User: The target is an Lrp/AsnC family transcriptional regulator from Asaia, possibly just one domain of it.

Target sequence: MDQIDKAILRALQSDASLSQRELADKVGLSQNACWRRLNLLRSEGVIQGETIRLSHEAIGLGVTVFVMVRTRYHSREWLGQFREAVLSIPHIVDFHRLAGDYDYMLKIVAKDMNAFDGIYQTLIGKIELDTVTSYLSMEAIANNRDMPV

Starting minibinder: GDEEAERFFEKQRTLLVDFLAYLAFKVRQHREEIARRRREGLSEAELAAEAAEFAERLERFIRDFLFVMRRQYRRFVRRRRQ

In silico complex, binder last:
């Protein structure tokens, strides 16, 4: 992946609605050369797809809570049940297994704290958890920034 | 009216309401944890130590929240001055 490919990726991450001509002009290529590079980036899996960004406020998801989980349960069976429980809840938008003092991190979005509590009760009703602590995001200073290329 | 000011103070009101609900959630979660640990056999002295630690964390949460509120208000006032 050369510097021209990186310029294409930076431009598309900033504005994916650019037309073929606009993108080619922005990176200094002919339309045909730009499309060849795009097709290669897609076929190689560098570009995995396209989506839209949503304002959490505009769609009514007013709170974000980061939930840290530590478990004494380490069986393959428990892990499978936990993953199924988490993945069944669409309000859990990020799910990471961690190295450290906690084993998992969940990012949960909800209308308000009352709705978050309902999501939390649904989760603990599906799987027994050991240590759970939560952190309300008071301010999203930066969220979902472009990937550095 | 002054729509910018109304929008700012409505956001501040919402943030306060959500923070108070978060504190209520944390208190309930703590009560459930204490009940669980008592069933597991922790002594009253151990439970009291955990309650003291929890109170210190709540104080920190409140202090941090007040700092955020004050900073946002000062930035709002500064921005409106020309």
């Amino acid at each position: 992946m050369d510097q021209i490919d990186k310029a294409i990726l930076r431009a598309l991450q900033s504005d994916a609605s650019l037309s073929q001509r606009e993108l080619a002009d922005k990176v200094g290529l002919s339309q045909n050369a730009c499309w060849r590079r795009l097709n290669l980036l897609r076929s190689e899996g560098v570009i995995q797809g396209e989506t839209i960004r949503l304002s959490h406020e505009a769609i009514g998801l007013g709170v974000t809570v980061f939930v840290m989980v530590r478990t004494r349960y380490h069986s393959r069976e428990w892990l499978g049940q936990f993953r199924e429980a988490v993945l069944s809840i669409p309000h859990i938008v990020d799910f990471h297994r961690l190295a450290g003092d906690y084993d998992y991190m969940l990012k949960i979005v909800a209308k308000d704290m009352n709705a978050f509590d309902g999501i939390y009760q649904t989760l603990i009703g599906k799987i027994e958890l050991d240590t759970v602590t939560s952190y309300l995001s008071m301010e999203a200073i930066a969220n979902n920034r472009d990937m550095p290329v | 009216g002054d729509e910018e000011a109304e929008r700012f103070f409505e956001k501040q009101r919402t943030l306060l309401v959500d923070f108070l609900a978060y504190l209520a959630f944390k208190v309930r979660q703590h009560r459930e944890e204490i009940a669980r640990r008592r069933r597991e056999g922790l002594s009253e002295a151990e439970l009291a130590a955990e309650a003291a630690e929890f109170a210190e964390r709540l104080e920190r949460f409140i202090r941090d929240f007040l700092f955020v509120m004050r900073r946002q208000y000062r930035r709002f006032v500064r921005r409106r001055r020309q």

How does the binder sit?

Expert: It has two helices, but the prediction finds no reliable placement for it on the target. All structures and outcomes here are computed, and none has been checked by experiment. Each step makes replacements in the best design so far and is compared with it.

User: What do the binder replacements F65M and R71H do?

Expert: Both sit in helix 2, with no known partners while the pose is uncertain. The design ranks about level with the start and remains unplaced, so neither is kept.

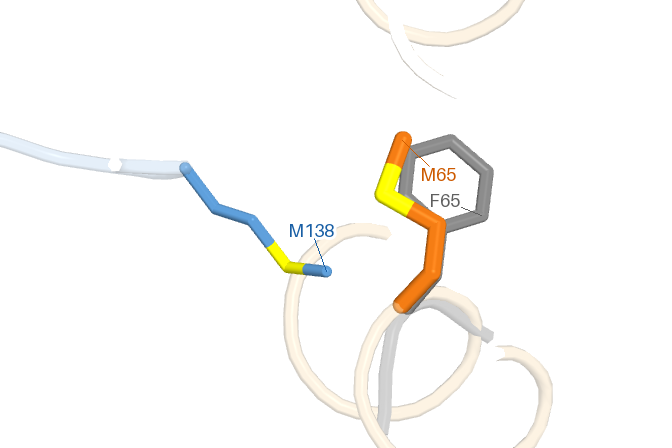
F65M near target M138, with the old side chain gray, the new one orange and target residues blue. Throughout, dashed lines are the polar contacts of just the one model drawn; the text counts only contacts that most of the models share.

User: What about L15Y and Q29R in helix 1?

Expert: Neither original residue has an assignable contact. The prediction is essentially unchanged, and the added ring and charge leave the pose unresolved.

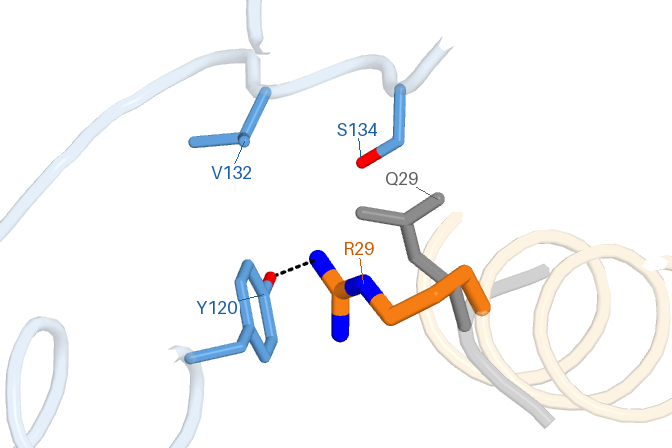
Q29R with target Y120, V132 and S134.

User: And R28K with E40Q?

Expert: These helix 1 positions also lack defined partners. There is no clear predicted gain or loss. Exchanging one positive side chain for another and removing an acid does not settle the binder.

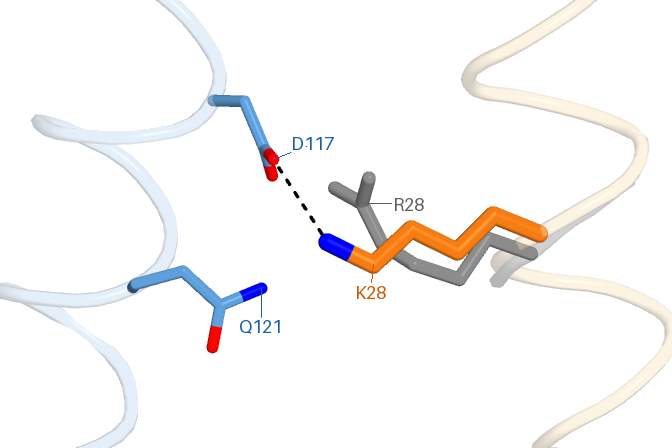
R28K with target D117 and Q121.

User: How do Y22D and R28L fare?

Expert: They replace an aromatic and a positive residue in helix 1, both without established contacts. The design is predicted to bind more weakly and is dropped. With no dependable pose, the cause is unclear.

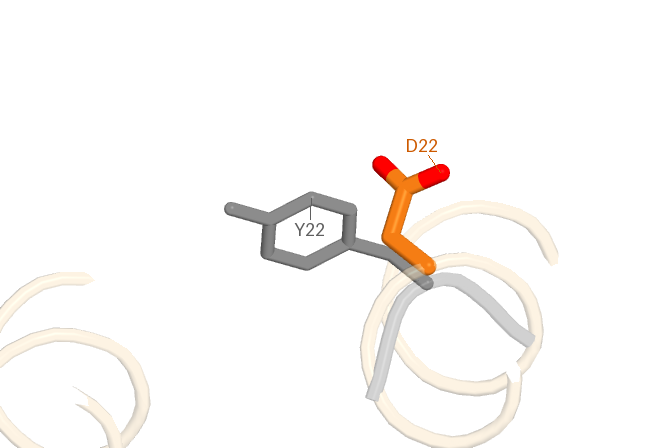
Y22D, with the old binder laid onto the new pose and no target residue close enough to draw.

User: What happens with K11R and F19M?

Expert: Both lie in helix 1, their partners unknown. The result ranks about the same, and neither new side chain touches the target consistently. The start remains the best design so far.

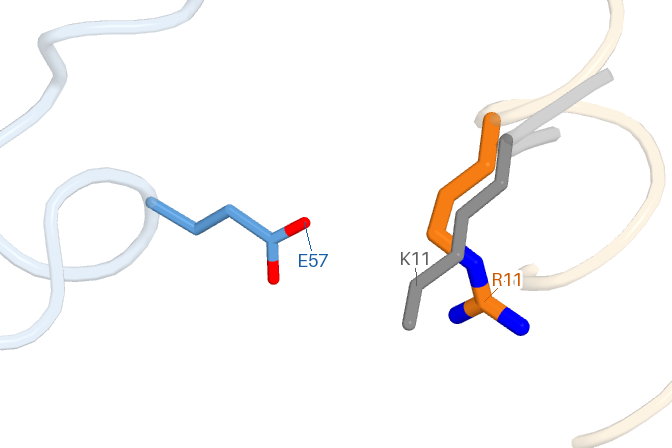
K11R with target E57.

User: What of F25Y and R71N?

Expert: There is one in each helix, neither with a known contact. The pair comes out behind in the prediction. The binder is still unplaced, so contacts cannot tell us whether the added hydroxyl or the lost charge matters.

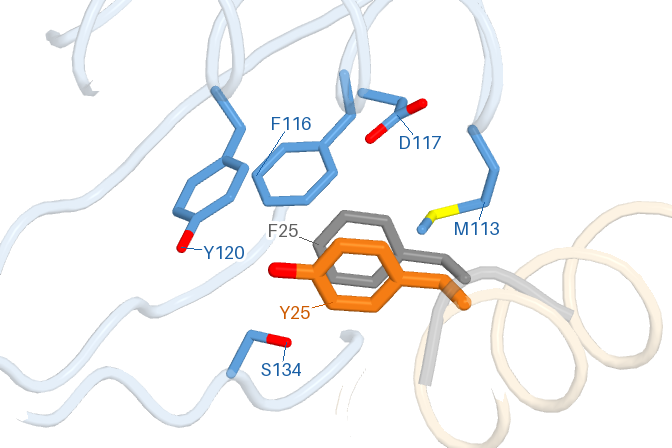
F25Y with target M113, F116, D117, Y120 and S134.

User: And D18K with F65V?

Expert: D18 in helix 1 and F65 in helix 2 have no defined partners. Predicted binding hardly moves. Reversing the charge and shrinking the hydrophobic residue yields no trustworthy pose, and both are set aside.

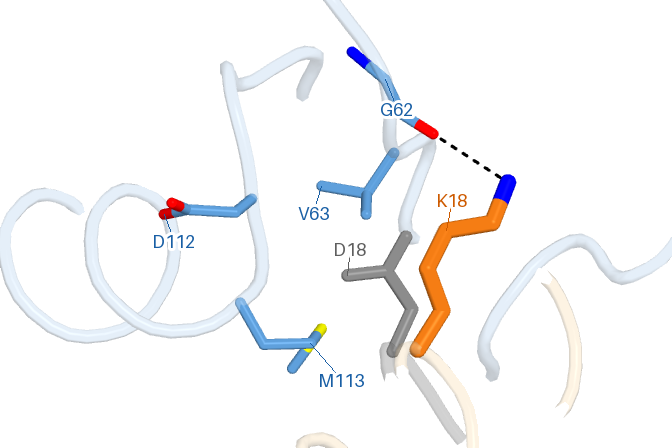
D18K with target G62, V63, D112 and M113.

User: What do Y22V, F25V and R28M do together?

Expert: They take two rings and a charge, none with assigned contacts, from one face of helix 1. The outcome is a predicted loss, so the start stays. Less aromatic surface could be responsible, but the pose is too uncertain to say.

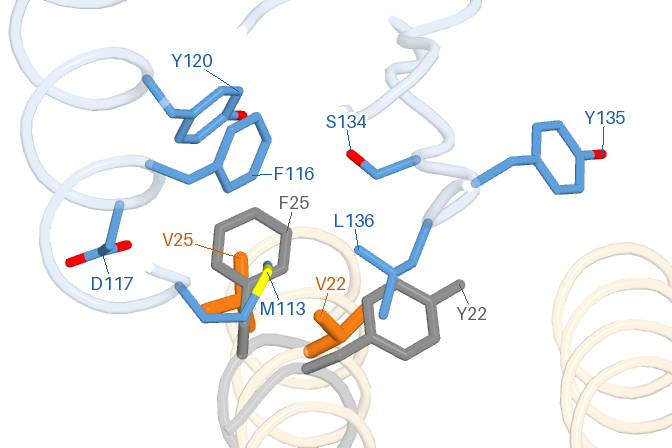
Y22V and F25V with target M113, F116, D117, Y120, S134, Y135 and L136.

User: How about F65L and R71L?

Expert: These helix 2 residues have no established partners in the start. The variant ranks alongside it and is not adopted, although binder L65 rests against target M138. L71 finds no lasting contact.

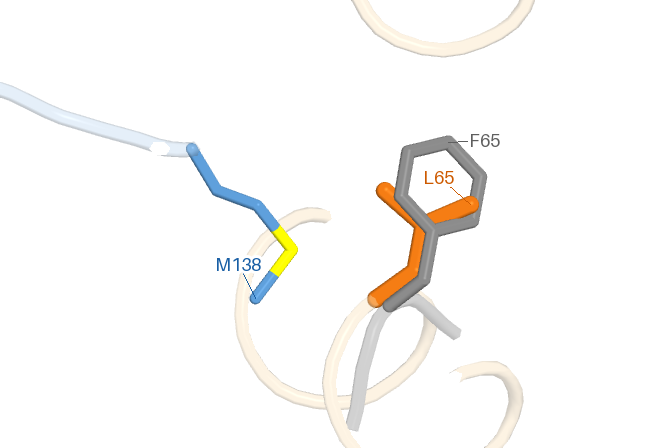
F65L with target M138.

User: What comes of D18Q, K26E and E32R?

Expert: All three are charged helix 1 residues without known contacts. The new design is predicted to bind more tightly and becomes the best design so far. Binder Q18 lies against target V63 and D112 and hydrogen bonds to the backbone of target M113. Binder E26 and R32 only graze target S134 and Q121, respectively. A longer, neutral side chain plausibly suits the acidic D112 better than aspartate does, though the three replacements are not tested separately.

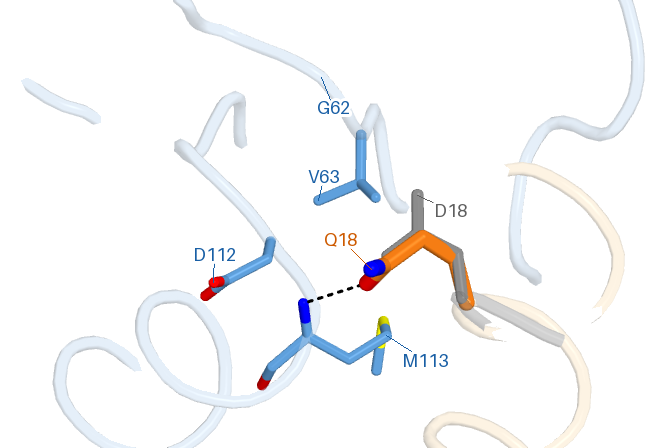
D18Q with target G62, V63, D112 and M113.

User: And Q29E with E33F?

Expert: In helix 1, Q29 leans on target Y120, while E33 just brushes target D130. The pair is predicted to stabilize the complex and is carried forward. Binder E29 keeps the packing and adds a hydrogen bond to Y120, F33 lightly touches target T131, and binder R36 gains a hydrogen bond to the D130 backbone. Those bonds may help, as may removing an acid near D130. The new ring itself contributes little contact.

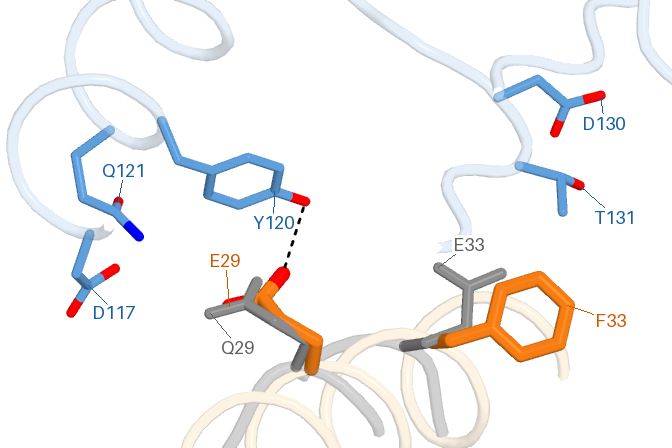
Q29E and E33F with target D117, Y120, Q121, D130 and T131.

User: What about Q18N, R28K and Q72K?

Expert: Binder Q18 holds its contacts with target V63, D112 and M113, and R28 forms a salt bridge with target D117. Binder Q72, in helix 2, skims target E139. This set ranks lower and is discarded. K28 keeps the salt bridge and K72 adds one with E139, but N18 retains only V63. Asparagine is one carbon shorter than glutamine and probably cannot reach the M113 backbone, a loss the extra charge pair may not repay.

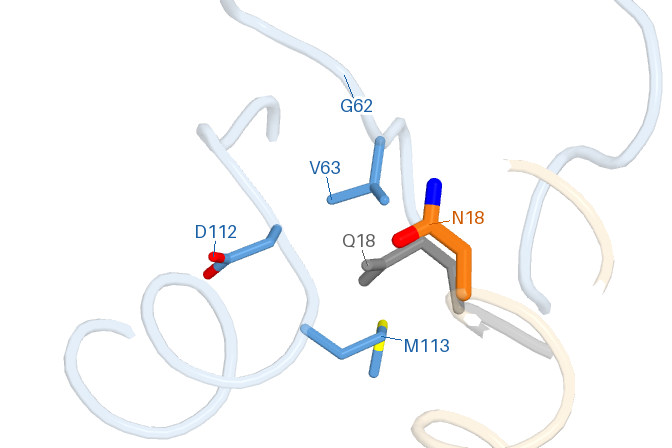
Q18N with target G62, V63, D112 and M113.

User: How do F19Y, A21L and R57Y fare?

Expert: In helix 1, F19 sits against target M138 and A21 against target M113. Binder R57, in helix 2, lies on target T133. The predicted loss is large, and none is kept. L21 still meets M113, but Y19 has no steady partner and Y57 only grazes target S134 and Y135. Binder Y22 also loses its packing with S134, and binder F61 with Y135. The bulkier side chains may push both helices off this target strand, though no single replacement can be blamed.

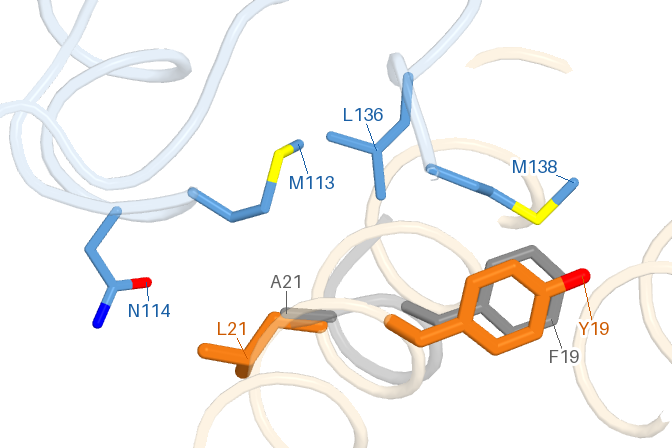
A21L and F19Y with target M113, N114, L136 and M138.

User: And A21E with V68K?

Expert: Binder A21 touches target M113, and V68 in helix 2 touches target M138. The replacements are predicted to destabilize the complex and are dropped. Both new residues still meet their methionines, but binder Q18 loses target D112 and its backbone hydrogen bond, and binder F19 loses M138. Long, charged side chains likely fit these nonpolar spots poorly and disturb their neighbours.

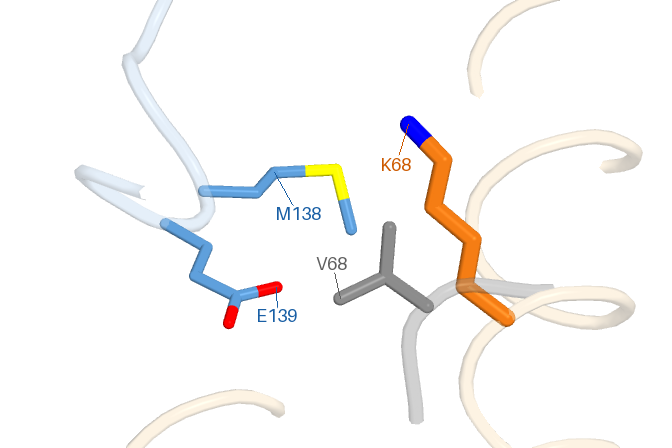
V68K with target M138 and E139.

User: What do D64T and R74E do?

Expert: In helix 2, D64 lies against target M138, while R74 has no regular partner. The prediction shows no real change, so the best design so far stands. T64 keeps the contact and E74 makes none, suggesting that neither original charge is essential.

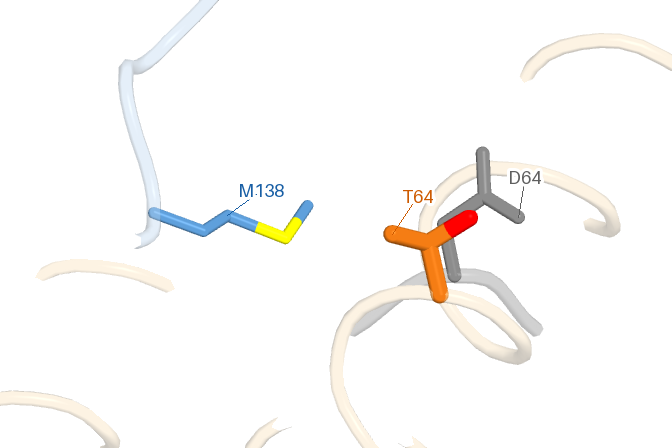
D64T with target M138.

User: What about F19L and D64E?

Expert: Binder F19 and D64 both touch target M138, from different helices. The design comes out behind in the prediction and is set aside. E64 keeps that contact, but L19 does not. Binder F61 shifts from target Y135 to M138, V68 loses M138, and R75 loses its salt bridge with target E139. Leucine may underfill the ring's space, or the longer acid may displace helix 2.

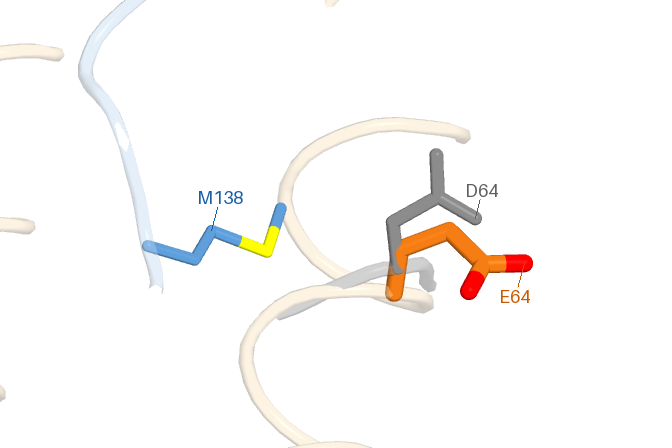
D64E with target M138.

User: And Y22F with F65A?

Expert: Binder Y22 nestles among target M113, S134, Y135 and L136 and hydrogen bonds to the S134 backbone. Binder F65 rests on target M138. Together the replacements give a predicted gain and are kept. F22 retains all four packing partners without the hydrogen bond, and A65 still touches M138. Binder L15 now reaches M138 and R32 hydrogen bonds to target Q121, while E29 loses its bond to target Y120. The ring seems to matter more than its hydroxyl, and alanine may let the helices settle differently, but their effects cannot be separated.

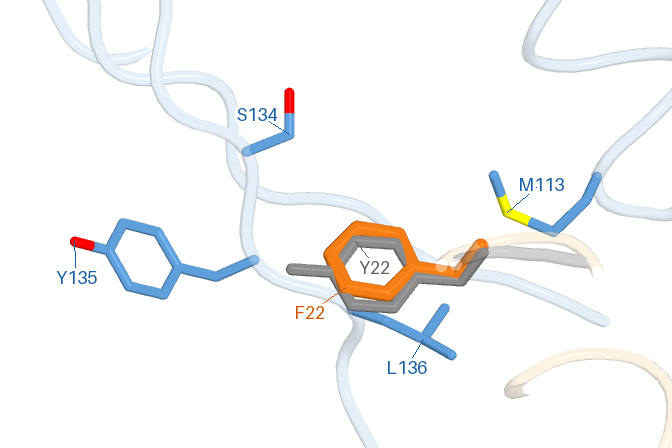
Y22F with target M113, S134, Y135 and L136.

User: Which design is best overall?

Expert: The one carrying D18Q, Y22F, K26E, Q29E, E32R, E33F and F65A. It ranks far higher than the start and has a confidently predicted interface.

Final sequence: GDEEAERFFEKQRTLLVQFLAFLAFEVREHRRFIARRRREGLSEAELAAEAAEFAERLERFIRDALFVMRRQYRRFVRRRRQ

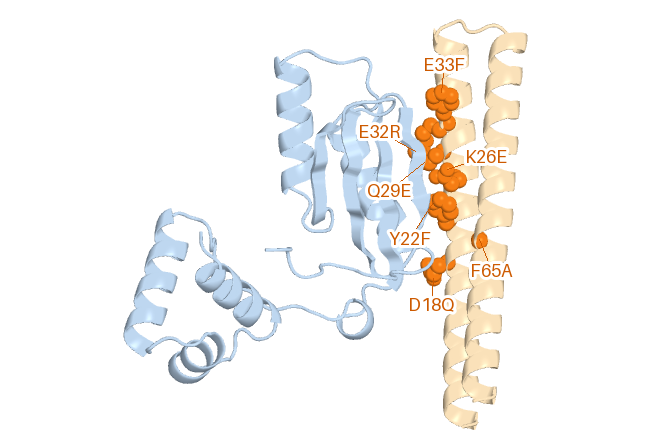
The whole final complex, with the target pale blue, the binder pale orange and side chains that differ from the start as orange spheres.

User: What does this target want from a binder?

Expert: The predictions favor a hydrophobic centre carried by helix 1. Binder F22 covers target M113 and S134 to L136, F25 meets target M113, F116, D117 and Y120, and F19 meets target L136 and M138. Binder L15, A65 and V68 also gather around M138, while helix 2 lays F61 on target Y135 and R57 on target T133. Binder position 21, against M113, appears to suit a small side chain.

Around that centre, they favor polar residues with enough reach. Binder Q18 bonds to the target's M113 backbone, and E29 and R32 both bond to target Q121. Salt bridges join binder K11 to target E57, R28 to target D117, R36 to target D130, E40 to target R72 and R75 to target E139. Some like charges remain close: binder E29 near target D117, and binder R36 and R37 near target R72.

Since every replacement comes with others, the cautions are inferences. The predictions argue against shortening binder Q18, replacing F19 or F25, losing the ring at 22, enlarging A21, or putting charges at 21 and 68 against the target's methionines.